Biochemist: The target is a bacterial ribosomal subunit interface protein: MKIVYYLKNLKNLPQGVVDFIKRKSKKLEKIEEKEGEGILEIELRKDKETKEKSGIYKVKVIFDTPKRTANIIWGFGKNFYQAINDAFKKLYRSLRR

The starting nanobody is: QVQLVESGGGLVQAGDSLRLSCAASGRTSSIYVMAWFRQAPGKEREFVAAIVIRIGSTYYADSVRGRFTISKDNAKNTVNLRMNSLKSEDTAIYYCAADTSKDERLLGNPGDYNYWGQGTQVTVSS

How does it sit on the target?

Structural biologist: With each chain numbered sequentially, its CDR3 pairs backbone to backbone with the target strand at Ile3 and Tyr5. CDR2 covers target Ile39, Glu41 and Asp64, while the framework reaches target Tyr6 and Lys8. All structures and binding effects here are computed predictions, not experimental results.

Biochemist: What does the mutation R54F in CDR2 do?

Structural biologist: It is predicted to be deleterious, so the start remains our reference, the best design so far. Phenylalanine still rests on target Ile39, but loses arginine's salt bridge to Asp64 and hydrogen bonds to the Glu37 and Asp64 backbones. Binder Tyr59 also lets go of target Lys60.

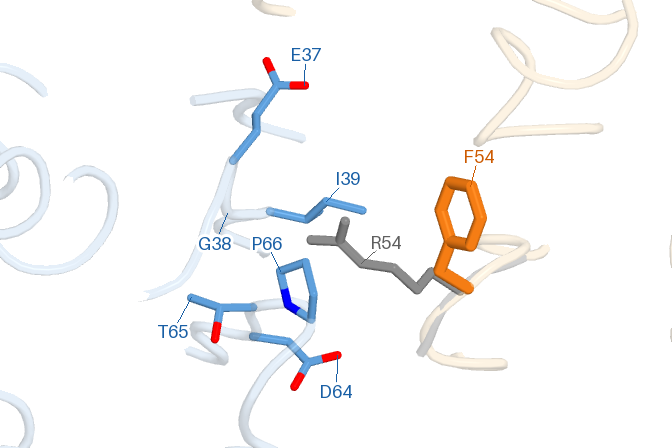
R54F is shown with the old side chain gray, the new one orange, and target residues including Glu37, Ile39 and Asp64 blue. In every panel, a dashed line is a polar contact in that particular model; some don't hold up in repeat predictions, and the text doesn't count them.

Biochemist: And Y32E, in CDR1?

Structural biologist: That is predicted to be neutral and is not kept. Glutamate lies against target Lys2 as tyrosine does and adds a salt bridge, which perhaps only repays the cost of taking water from the charges.

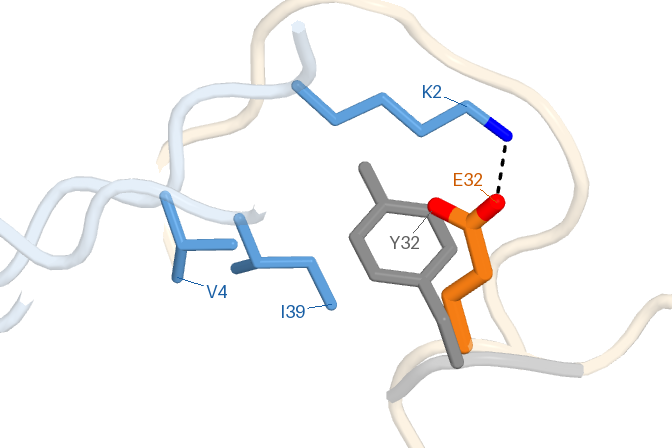
Y32E is shown with target Lys2, Val4 and Ile39.

Biochemist: What about V52A in CDR2?

Structural biologist: This candidate is far less likely to bind, by the model. Valine sits against target Glu41, whereas alanine makes no lasting contact. Binder Arg54 also loses its bonds to the target backbone, and binder Ile55 leaves target Ile39, suggesting that valine braces the loop.

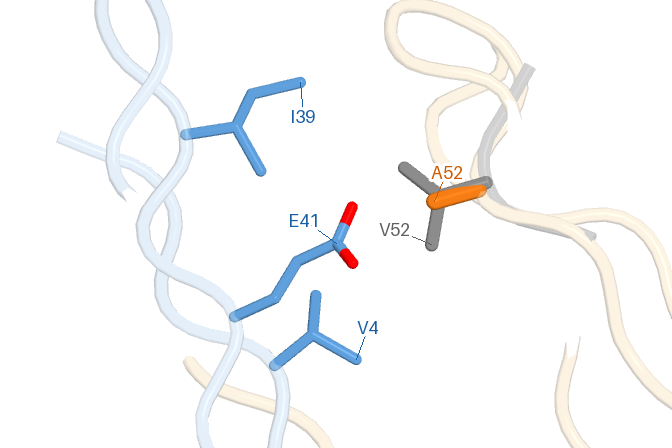
V52A is shown with target Val4, Ile39 and Glu41.

Biochemist: How does R54L fare?

Structural biologist: It is predicted to be deleterious. Like phenylalanine, leucine keeps target Ile39 but cannot supply arginine's polar bonds, and binder Tyr59 again parts from target Lys60.

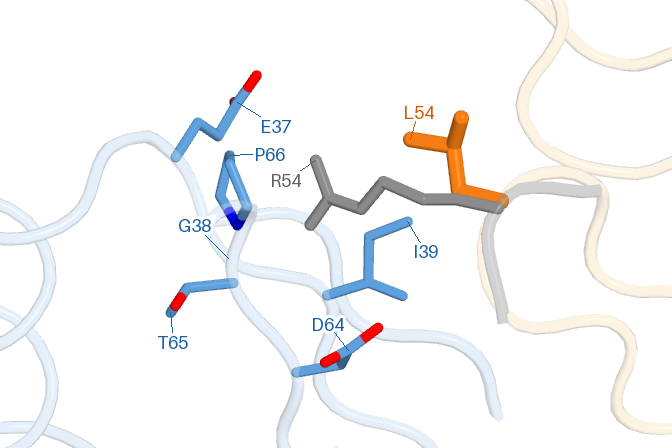
R54L is shown with target Glu37, Ile39 and Asp64.

Biochemist: And V52W?

Structural biologist: By the model, it is less likely to bind. Tryptophan reaches beyond target Glu41 to Val4 and Ile39, and hydrogen bonds to Glu41. Despite gains elsewhere too, binder Phe47 and Tyr59 lose their packing against target Tyr6 and Lys60, respectively. The bulky ring may shift the whole nanobody.

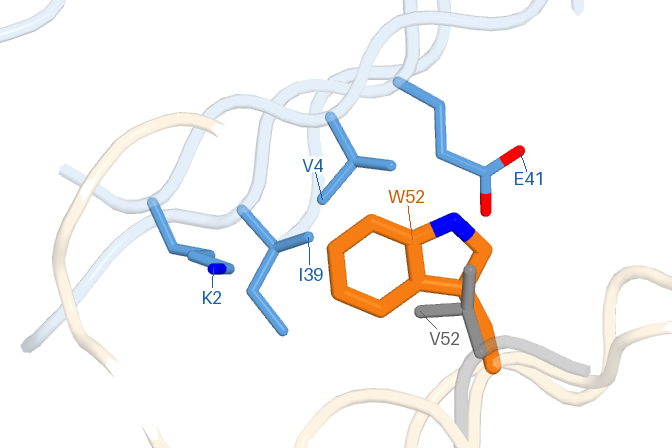
V52W is shown with target Val4, Ile39 and Glu41.

Biochemist: What happens with S57V, also in CDR2?

Structural biologist: The mutation is predicted to be deleterious. Serine's hydroxyl bonds to target Glu41, while valine only grazes Glu41 and Ile62. Binder Ile55 also loses target Ile39, and binder Tyr59 loses target Lys60.

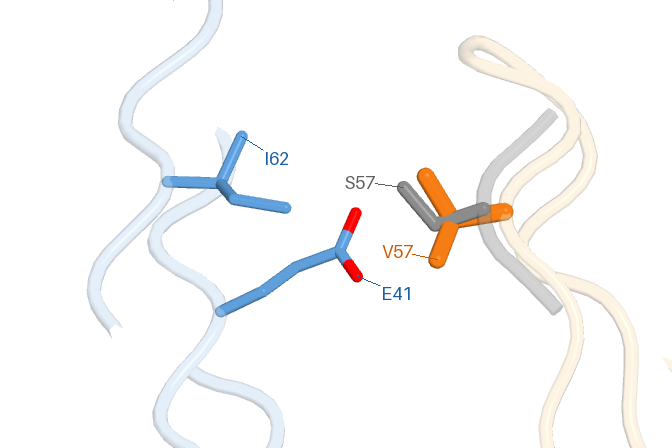
S57V is shown with target Glu41 and Ile62.

Biochemist: And I55T, in the same loop?

Structural biologist: It is predicted to be beneficial and becomes the reference. Isoleucine lies against target Ile39, Glu41 and Asp64; threonine stays on Asp64 and hydrogen bonds to Glu41. A small polar group plausibly suits these acidic neighbours. Binder Tyr59 loses target Lys60 here too, so that loss alone seems not to explain the earlier setbacks.

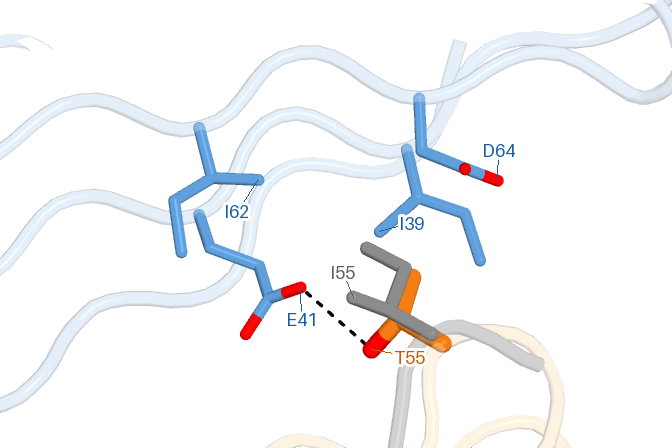
I55T is shown with target Ile39, Glu41 and Asp64.

Biochemist: What does L106W do in CDR3?

Structural biologist: The prediction is neutral, so leucine stays. Tryptophan keeps leucine's contacts with target Tyr5 and Leu7 and extends to Leu13 and Val18, but covering more hydrophobic surface brings no evident advantage.

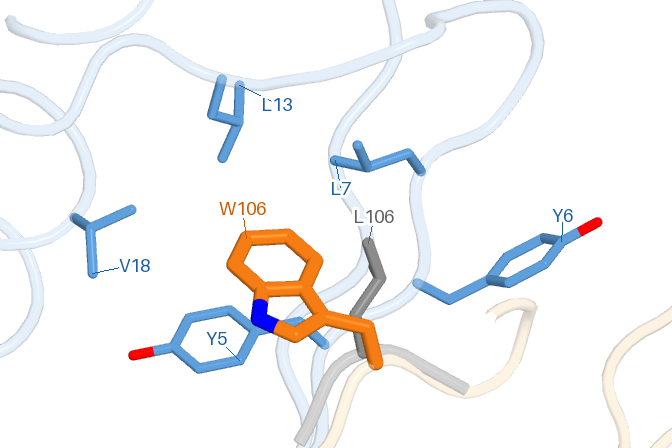
L106W is shown with target Tyr5, Leu7, Leu13 and Val18.

Biochemist: And next door, R105D?

Structural biologist: It is far less likely to bind, by the model. Binder Arg105 pairs its backbone with target Ile3 and Tyr5 and leans on Val4. With aspartate, the nanobody cannot be placed reliably, so there are no new contacts to interpret.

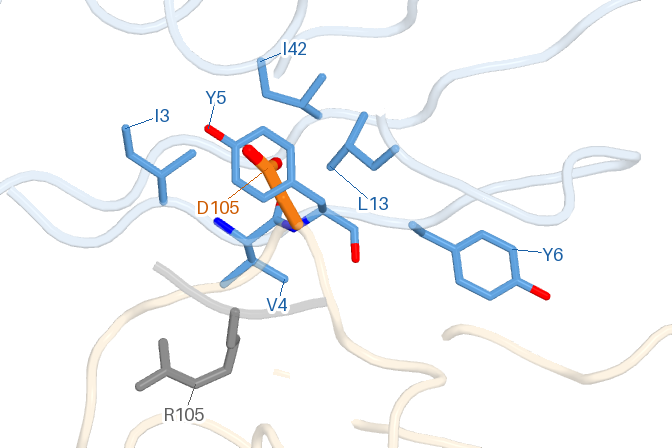
R105D is laid onto the reference pose beside target Ile3, Val4 and Tyr5.

Biochemist: How about R105E?

Structural biologist: That is predicted to be strongly deleterious, again without a trustworthy placement. A longer acid does no better, which suggests that negative charge is unwelcome in the middle of this strand pairing.

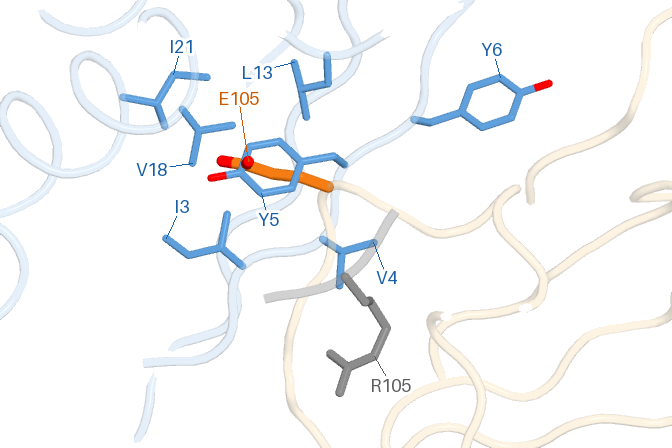
R105E is laid onto the reference pose beside target Ile3, Val4 and Tyr5.

Biochemist: Back in CDR2, what about T55L?

Structural biologist: It is predicted to be neutral, and threonine stays. Leucine gives up the hydrogen bond to target Glu41, keeps Asp64 and adds Ala70. The new packing may compensate, so polarity does not appear essential here.

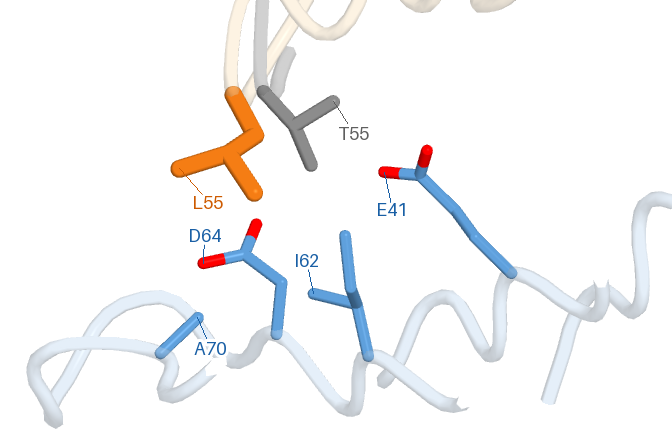
T55L is shown with target Glu41, Asp64 and Ala70.

Biochemist: And G108Q in CDR3?

Structural biologist: This candidate is more likely to bind, by the model, making I55T/G108Q the reference. Glycine has no stable contact, whereas glutamine lies against target Tyr6 and Leu7 and hydrogen bonds to the Leu7 backbone. Its amide probably extends the loop's hold along the strand.

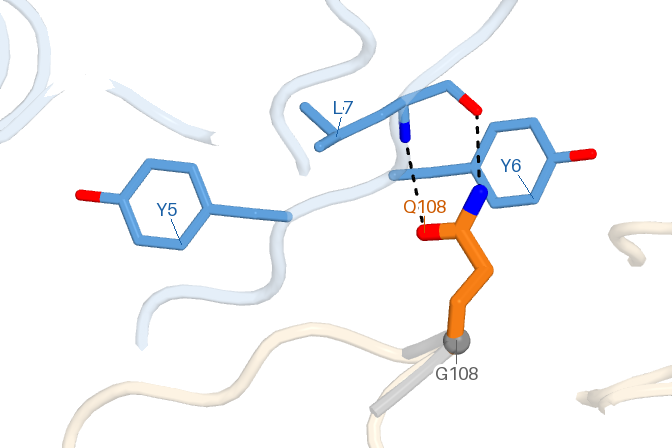
G108Q is shown with target Tyr5, Tyr6 and Leu7.

Biochemist: How does S57L compare with that reference?

Structural biologist: It is predicted to be neutral and is not kept. Leucine trades serine's hydrogen bond to target Glu41 for packing against Glu41 and Ile62. It may reach far enough to repay the loss where valine cannot, though their references differ.

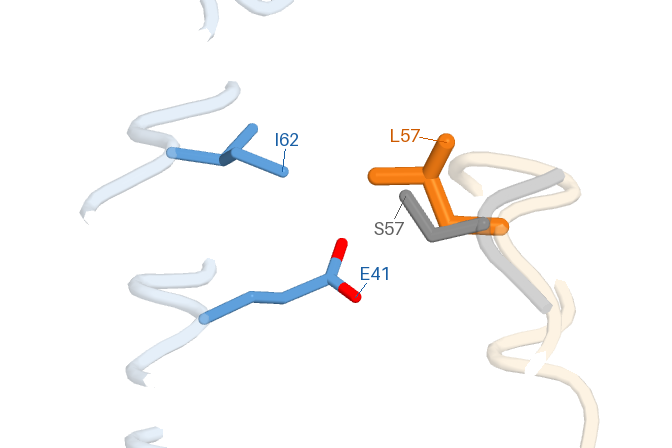
S57L is shown with target Glu41 and Ile62.

Biochemist: And T55Y?

Structural biologist: By the model, it is about as likely to bind, so threonine remains. Tyrosine loses target Glu41 but lies across Ile62, Asp64 and Ala70. As with leucine, packing seems to stand in for the hydrogen bond.

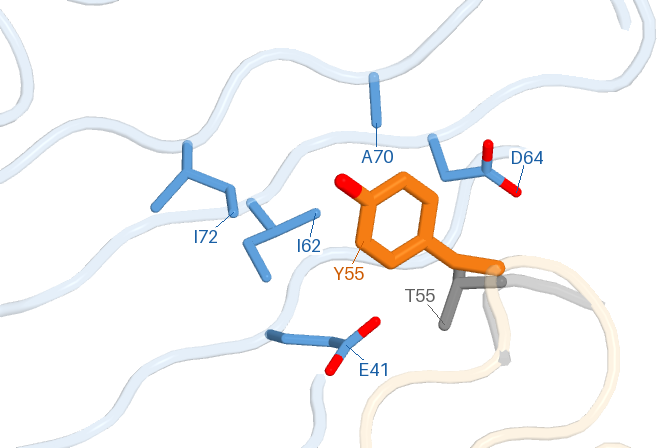
T55Y is shown with target Glu41, Ile62, Asp64 and Ala70.

Biochemist: What does D103E do in CDR3?

Structural biologist: It is predicted to be beneficial and joins the reference. Aspartate has a salt bridge to target Lys2 and backbone pairing with Ile3; glutamate instead bonds to Lys2 through its own backbone. That lysine also gains a salt bridge from binder Asp99 and a hydrogen bond to the backbone of binder Ser101. The benefit may come from the loop resettling around it.

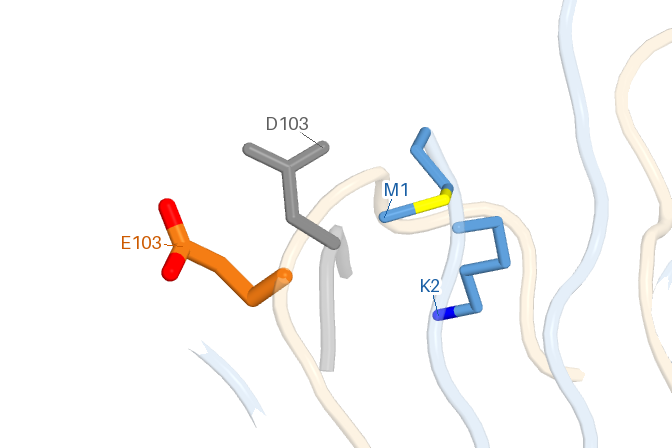
D103E is shown with target Met1 and Lys2.

Biochemist: And D99Y, in the same loop?

Structural biologist: The candidate is less likely to bind, by the model. Tyrosine touches target Val4 but forfeits the salt bridge to Lys2. Binder Ser101 also loses that lysine, and binder Tyr32 loses target Glu37, so the aspartate may organize this polar network.

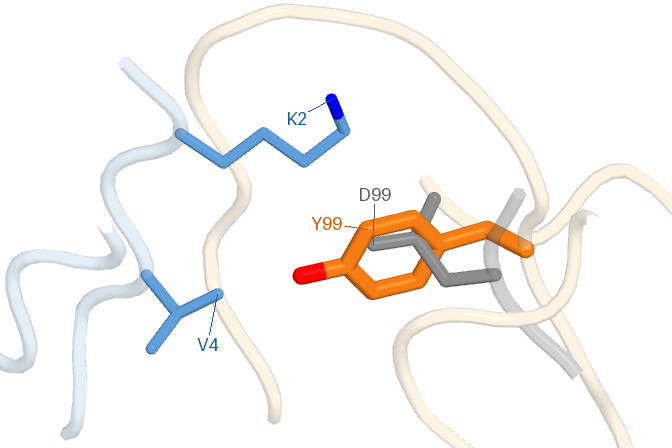
D99Y is shown with target Lys2 and Val4.

Biochemist: What about R105L?

Structural biologist: It is predicted to be neutral, and arginine stays. Leucine preserves backbone pairing with target Ile3 and Tyr5, rests on Val4 and removes a positive charge near Lys2. The trouble with the acids therefore seems to be more than losing arginine.

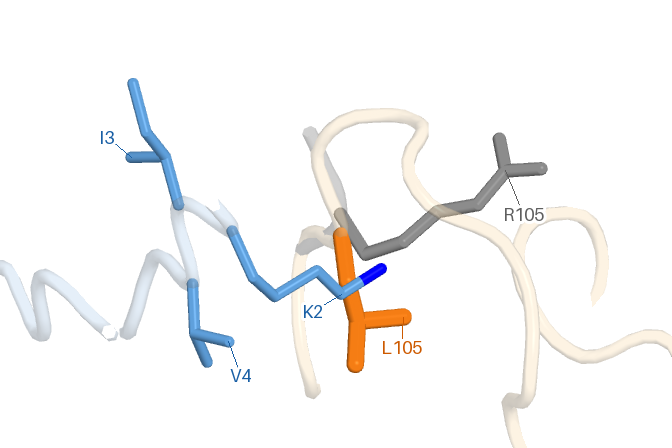
R105L is shown with target Lys2, Ile3 and Val4.

Biochemist: How does R54A fare?

Structural biologist: The prediction is neutral, so it is not adopted. Alanine only brushes target Ile39 and Asp64, losing arginine's polar bonds and its packing against target Thr65 and Pro66. Those bonds thus look dispensable in this reference. The contacts do not explain why alanine is tolerated when the larger hydrophobics, in the starting design, are not.

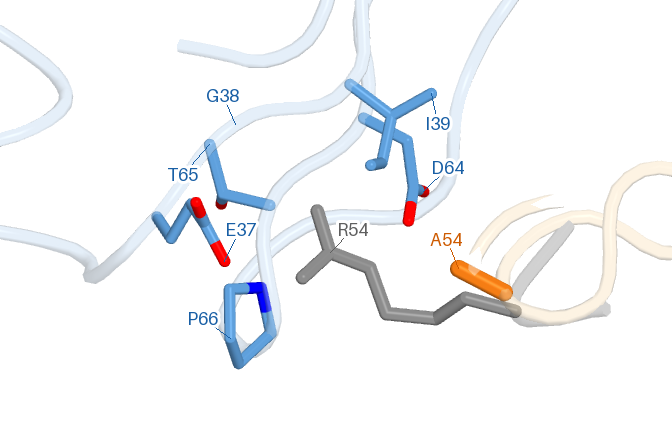
R54A is shown with target Ile39, Asp64, Thr65 and Pro66.

Biochemist: And L107V in CDR3?

Structural biologist: It is about as likely to bind, by the model, and leucine stays. Valine loses target Val4 but keeps the Tyr6 contact and backbone pairing with Tyr5, which may matter more.

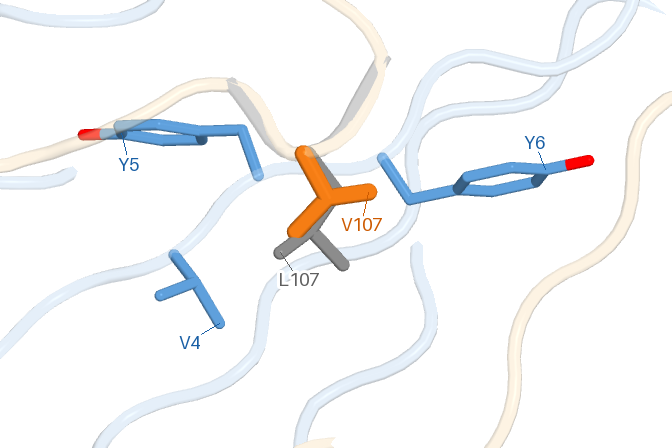
L107V is shown with target Val4, Tyr5 and Tyr6.

Biochemist: Which design comes out best overall?

Structural biologist: I55T/D103E/G108Q, which has a confidently predicted interface and is far more likely to bind than the start, by the model. Its sequence is: QVQLVESGGGLVQAGDSLRLSCAASGRTSSIYVMAWFRQAPGKEREFVAAIVIRTGSTYYADSVRGRFTISKDNAKNTVNLRMNSLKSEDTAIYYCAADTSKEERLLQNPGDYNYWGQGTQVTVSS

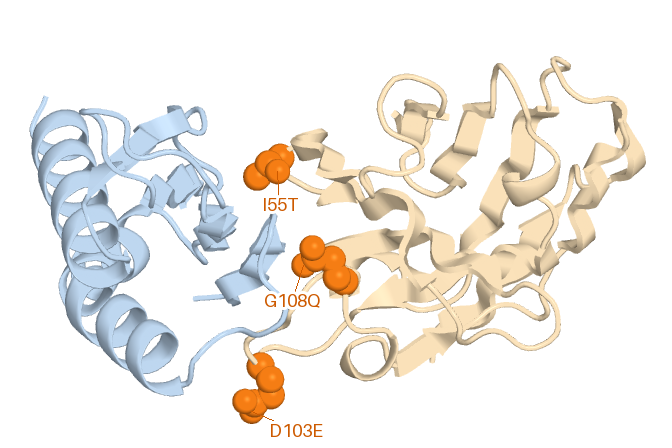
The final complex is shown with the target pale blue, the binder pale orange and the I55T/D103E/G108Q side chains as orange spheres.

Biochemist: So what does this target want from a binder?

Structural biologist: The predictions favor a CDR3 whose backbone at 105 and 107 pairs with target Ile3 and Tyr5, extended by glutamine at 108 bonding to target Leu7. They also favor binder Glu103, with Asp99 meeting target Lys2. Hydrophobic side chains fit at 106 and 107, with some freedom in size.

In CDR2, they favor valine's moderate size at 52 and, at 55 and 57, either a hydroxyl for target Glu41 or a side chain long enough to pack nearby. Position 54 accepts arginine or, in the final setting, alanine.

Above all, they argue against acids at binder position 105 and alanine at 52. They also disfavor tryptophan at 52, phenylalanine or leucine at 54, isoleucine at 55, valine at 57 and tyrosine at 99.